Mutational analysis of a nanobody designed against a Kutzneria helix-turn-helix protein

The starting design is a 126-residue nanobody (VHH) that meets its target, a helix-turn-helix protein from Kutzneria, with all three CDR loops. All structures, and the direction of every change in binding, are computed predictions that no experiment has checked.

Target sequence, possibly one domain of the protein: MLSFQDKLNAAFDAVRPKGPEGPEYRNTEVAAALGELGVKVTASYIGMLRGGERDNPTVNVVQGLATFFDLDPVYFLTPTTPQAAEKVAGIHRDLMQLAEWRDKGVLAFALRAMLLEQDSGQLAEAAKVLLEQVMELRRTDREPGQP

Starting design: QVQLVESGGGLVQAGGSLRLSCAASGRTFILYGMGWFRQAQGKEREFVATIGRNTGATYYTNSVKGRFTISRDDATNTVYLQMNSLKPEDTAIYYCAAGYGSFLDVFRSPEGVAYWGQGTQVTVSS

Numbering is sequential along each chain, and residues belong to the binder unless assigned to the target. In CDR1, R27, F29 and Y32 cover a patch around target L98 and W101. In CDR2, the backbones of R53, N54 and T55 all hydrogen bond to target D70. CDR3 follows the target loop from R16 to P20, hydrogen bonds to target Y25, and forms a salt bridge from R108 to target E36. Each round mutates the working design, meaning the best design so far.

Round 1. The mutations are F to D at position 29, G to N at 56 and S to I at 102. F29 lies against target L98, W101, E143 and P144, G56 grazes target D70, and S102 hydrogen bonds to target Y25 through its backbone and to the target F68 backbone through its hydroxyl. Predicted affinity decreases sharply, and no reliable complex is modelled. Placing a charge on a nonpolar patch and removing the serine hydroxyl are both plausible causes.

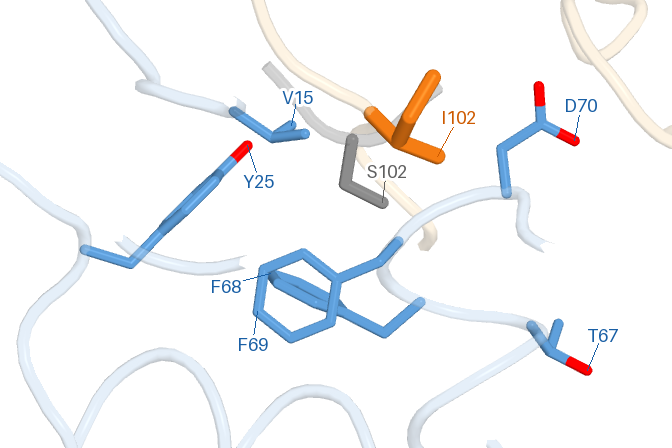
S to I at position 102 near target Y25 and F68, with the old side chain gray, the new one orange and target residues blue. In every panel, a dashed line is a polar contact in that particular model; the text goes by what most predictions agree on, which may be fewer bonds.

Round 2. Y to R at position 32 accompanies Y to F at 100 and G to L at 112. Y32 touches target V15 and L98, Y100 covers target K18 to P20, and G112 has no steady partner. The combination is predicted to be neutral and is not kept. R32 retains target V15 and hydrogen bonds to the target F69 backbone, F100 covers target K18 and G19, L112 brushes target P17, and I30 gains target W101. Gains and losses may cancel.

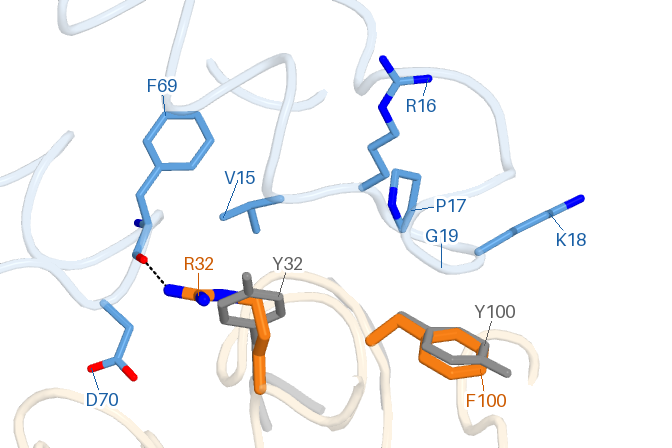
Y to F at position 100 and Y to R at 32, with target V15, K18, G19 and F69.

Round 3. This round combines G to Y at position 56, G to P at 101 and D to H at 105. G56 is at the edge of target D70, G101 shares a backbone hydrogen bond with target R16, and D105 hydrogen bonds to target Y25. The set is predicted to be strongly deleterious, leaving the binder's placement uncertain. Proline lacks an amide hydrogen and restricts the backbone, so it could disrupt the pairing with target R16, though the other mutations may contribute.

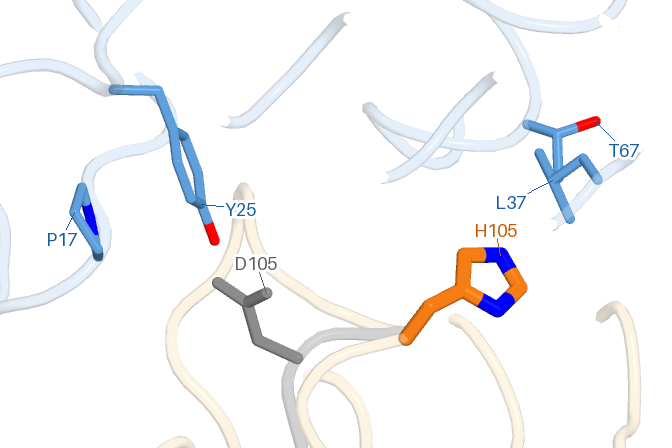
D to H at position 105 near target Y25, with the variant laid onto the earlier design's pose.

Round 4. The only mutation is G to I at position 101, the backbone partner of target R16. Predicted affinity is far lower, with no dependable binding mode. This position alone can therefore undo the modelled interface, probably because the close approach to the target loop needs the small size or backbone freedom of glycine.

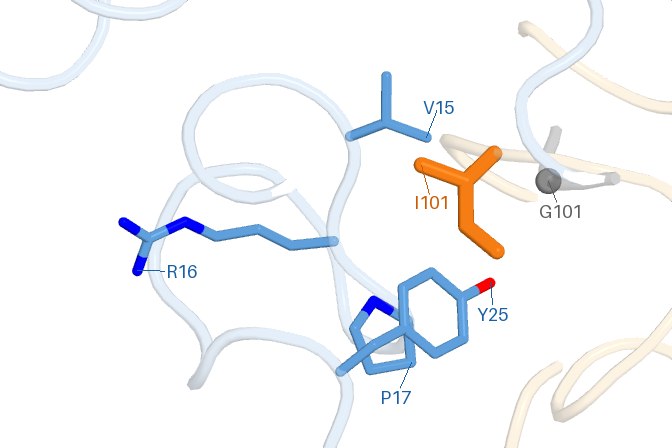
G to I at position 101, with target V15, R16, P17 and Y25.

Round 5. The starting design receives I to L at position 30, Y to R at 32 and F to L at 103. I30 contacts target P20, Y32 target V15 and L98, and F103 target D70. Predicted affinity increases, and the variant becomes the working design. L30 spans target P20 and W101, R32 again bonds to the target F69 backbone, and L103 only skims target F68, which L104 now rests against. Better nonpolar packing may explain the gain, but no single mutation can be credited.

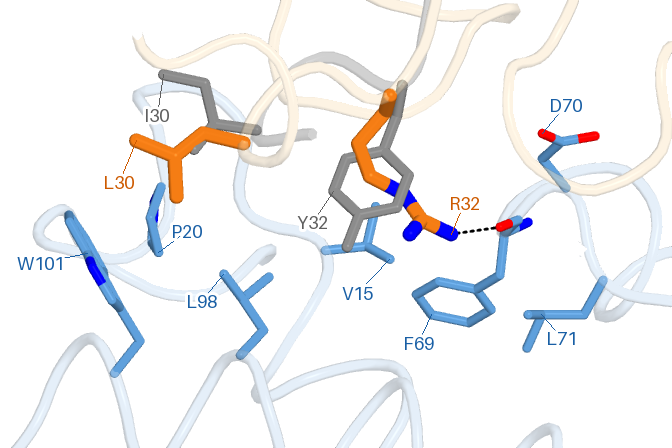
Y to R at position 32 and I to L at 30, with target V15, P20, F69 and W101.

Round 6. The mutations are R to N at position 32, S to P at 109 and G to N at 112. Only R32 has steady contacts, with target V15 and the target F69 backbone. Predicted affinity decreases, and the variant is set aside. The binder shifts, and although N112 and E111 hydrogen bond to target K18, N32 hardly reaches the target, CDR1 loses some packing and G101 loses its bond to target R16. The new polar contacts apparently do not compensate.

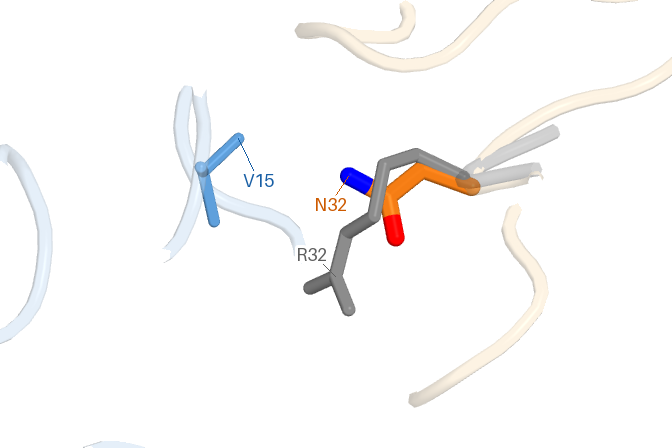
R to N at position 32 near target V15, with the old binder laid onto the new pose.

Round 7. Y to F at position 100 is made alone, removing the hydroxyl from a ring that now lies on target G19 and P20. The mutation is predicted to be beneficial and is carried forward. F100 also covers target K18, and F29 gains target D141, although R32 and N54 each lose a hydrogen bond and L104 leaves target T67. A purely nonpolar ring seems to fit this loop better, an effect that other mutations may have masked in round 2.

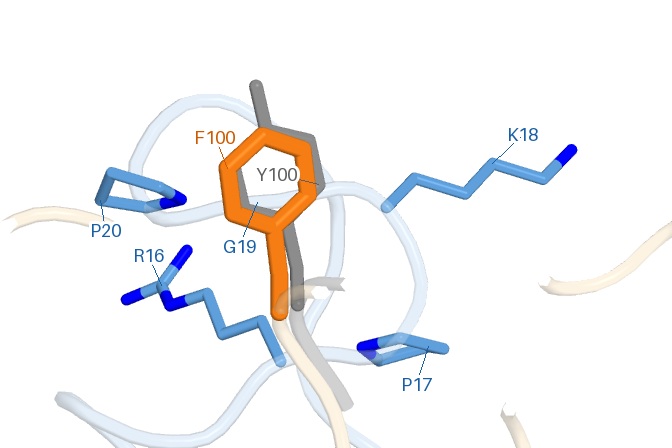
Y to F at position 100 beside the target loop from R16 to P20.

Round 8. L to E at position 30 joins A to V at 57 and F to S at 100. L30 bridges target P20 and W101, A57 grazes target D70, and F100 covers target K18 to P20. Predicted affinity is much lower. E30 keeps only target P20, V57 has no steady contact, and S100 trades most of the ring's packing for hydrogen bonds to the backbone of target R16 and G19. Polar groups appear to be poor substitutes for nonpolar surface at one or both of positions 30 and 100.

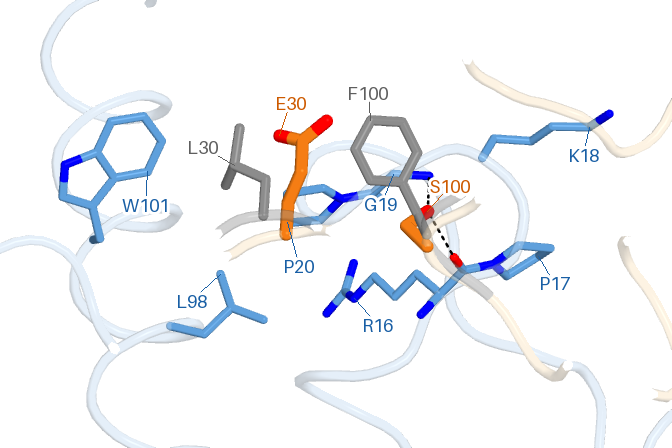
F to S at position 100 and L to E at 30, with target R16, G19, P20 and W101.

Round 9. The mutations are R to I at position 32, A to Y at 57 and S to L at 102. R32 rests on target V15, A57 borders target D70, and S102 bonds to target Y25 and F68. Together they are predicted to be strongly deleterious, and the binder cannot be placed reliably. As in round 1, a larger nonpolar residue replaces S102, which suggests, without isolating it, a need for a small polar side chain.

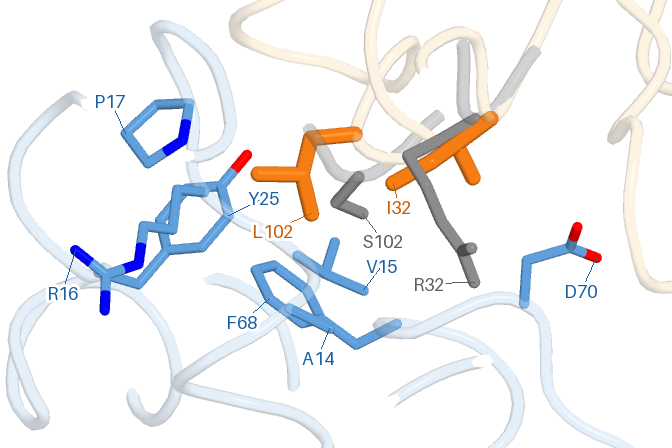
S to L at position 102 and R to I at 32 near target V15, Y25 and F68, with the variant laid onto the earlier design's pose.

Round 10. G to R at position 26 is combined with A to S at 57 and F to V at 100. G26 has no steady contact, A57 lightly touches target D70, and F100 lies along target K18 to P20. Predicted affinity decreases greatly. R26 and S57 find no partner, V100 reaches only target K18 and G19, and the binder shifts, costing R27 and F29 contacts. Valine may be too short to seat the loop as the ring does.

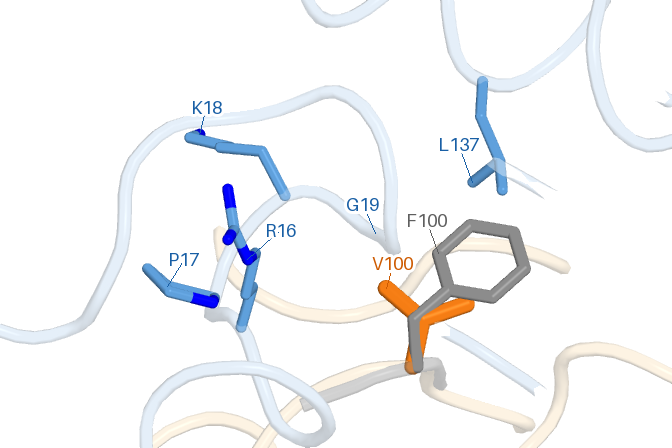
F to V at position 100 near target K18 and G19, with the old binder laid onto the new pose.

Round 11. This variant carries L to R at position 30, G to K at 101 and V to I at 106. L30 contacts target P20 and W101, G101 pairs with target R16, and V106 brushes target P17. Predicted affinity is far lower, and no trustworthy complex emerges. Given round 4, losing the glycine could be enough to explain this.

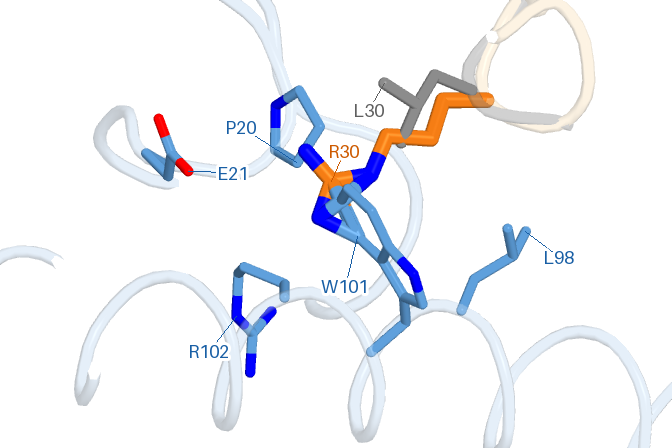
L to R at position 30, with target P20, E21, L98 and W101.

Round 12. The mutations are N to R at position 54, T to R at 55 and S to F at 102. N54 and T55 hydrogen bond to target D70, T55 also touches target L71, and S102 links target Y25 and F68. The set is predicted to be highly deleterious, with no settled binding mode. Although arginine complements aspartate in charge, it probably cannot reproduce the short hydrogen bonds around target D70, and the loss of S102 is an equally plausible cause.

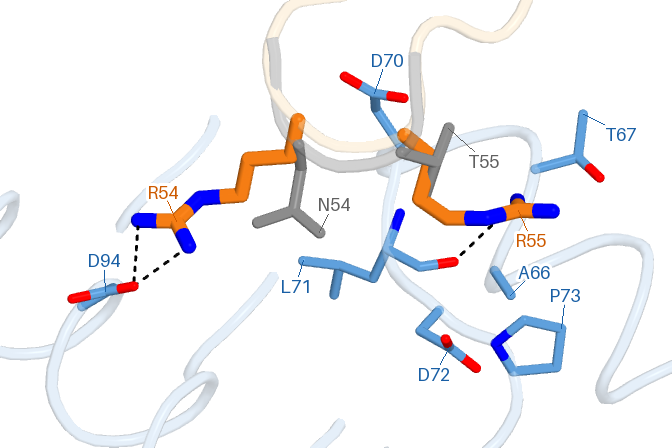
T to R at position 55 and N to R at 54, with target D70, L71 and D72.

Round 13. L to Q at position 30 accompanies G to S at 101 and S to K at 102. The old residues contact target P20 and W101, target R16, and target Y25 and F68, respectively. Predicted affinity decreases steeply, and the new contacts cannot be assigned with confidence. Enlarging both small CDR3 residues likely prevents their backbone from approaching the target.

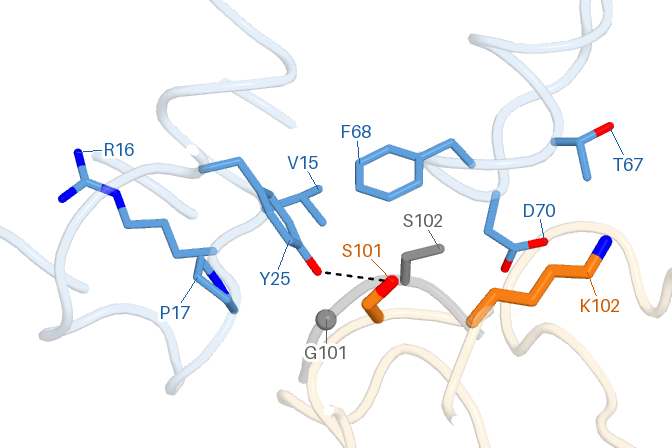
S to K at position 102 and G to S at 101, with target R16, Y25 and F68.

Round 14. The mutations are S to D at position 102, L to I at 103 and R to I at 108. S102 bonds to target Y25 and F68, L103 skims target F68 and D70, and R108 pairs with target E36. Predicted affinity is much lower, again without a reliable complex. Aspartate cannot normally donate a hydrogen bond as the serine hydroxyl does, and isoleucine cannot form a salt bridge, so either loss could be responsible.

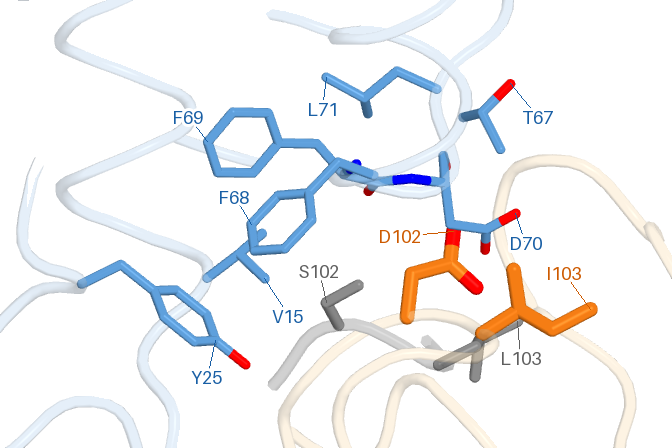
S to D at position 102 and L to I at 103 near target Y25, F68 and D70, with the variant laid onto the earlier design's pose.

Round 15. The working design, still that of round 7, receives L to Y at position 103, V to L at 106 and G to L at 112. L103 lightly touches target F68 and D70, V106 grazes target P17, and G112 has no steady contact. Predicted affinity increases, and all three mutations are kept. Y103 lies against target D70 and L112 against target P17 and K18, while L106 has no steady partner. R108 adds packing with target A33 and E36, and N54 regains its bond to the target D70 backbone, although R27 and F29 lose contacts. Broader CDR3 packing is the likely reason, but the contributions are not separated.

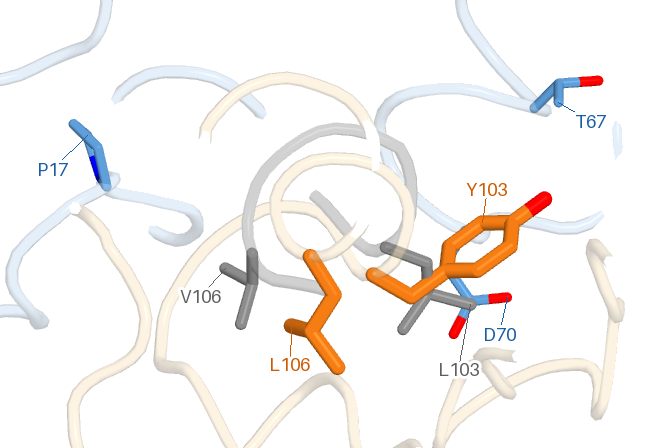
L to Y at position 103 and V to L at 106, with target P17, T67 and D70.

Round 16. G to R at position 26 is joined by R to S at 32 and F to V at 100. G26 has no steady partner, R32 touches target V15, and F100 covers target K18 and G19. The combination is predicted to be strongly deleterious. The binder shifts, R26 grazes target V129, S32 loses contact, F29 and L30 shed packing, and G101 no longer bonds to target R16. V100 touches the same residues as the ring did, so its contacts alone do not explain the result, but shortening two supporting side chains may unseat the binder.

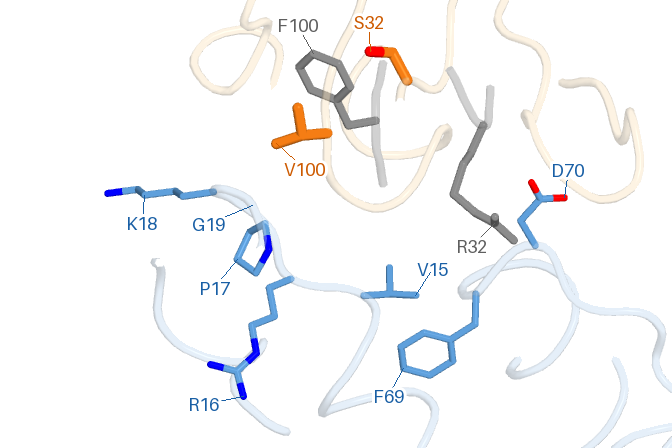
F to V at position 100 and R to S at 32, with target V15, K18 and G19.

The best design overall comes from round 15, and its predicted affinity is far higher than that of the starting design. It carries I to L at position 30, Y to R at 32, Y to F at 100, F to Y at 103 (by way of L), V to L at 106 and G to L at 112.

Final design: QVQLVESGGGLVQAGGSLRLSCAASGRTFLLRGMGWFRQAQGKEREFVATIGRNTGATYYTNSVKGRFTISRDDATNTVYLQMNSLKPEDTAIYYCAAGFGSYLDLFRSPELVAYWGQGTQVTVSS

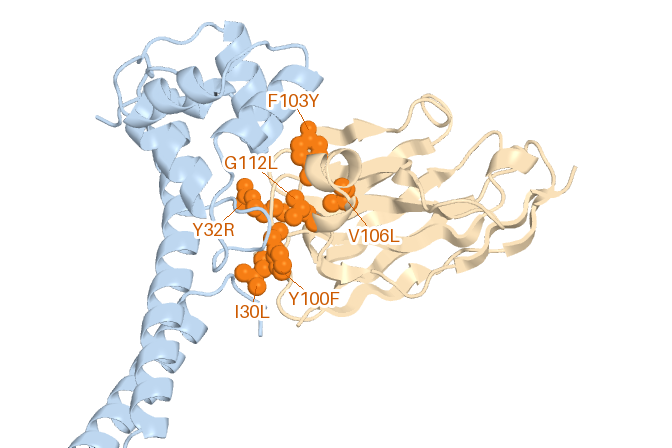
The whole final complex, with the target pale blue, the binder pale orange and side chains that differ from the start as orange spheres.

Against this target, the predictions favor a CDR3 built around F100, G101 and S102, which provide a nonpolar ring on target K18 and G19, a backbone bond to target R16, and a small hydrogen-bonding residue at target Y25 and F68. The first two preferences rest on single mutations, whereas S102 is only ever replaced alongside other residues. The favored designs also retain D105 at target Y25, R108 at target E36, and the short polar N54 and T55 around target D70. Around this core, the predictions favor, in combination, nonpolar F29 and L30 near target W101, a long side chain at 32 reaching target V15, tyrosine at 103, and leucine at 112 against target P17 and K18. They argue against replacing G101, putting bulk or charge at 102, shrinking residues 32 or 100, and introducing charge at 29 or 30.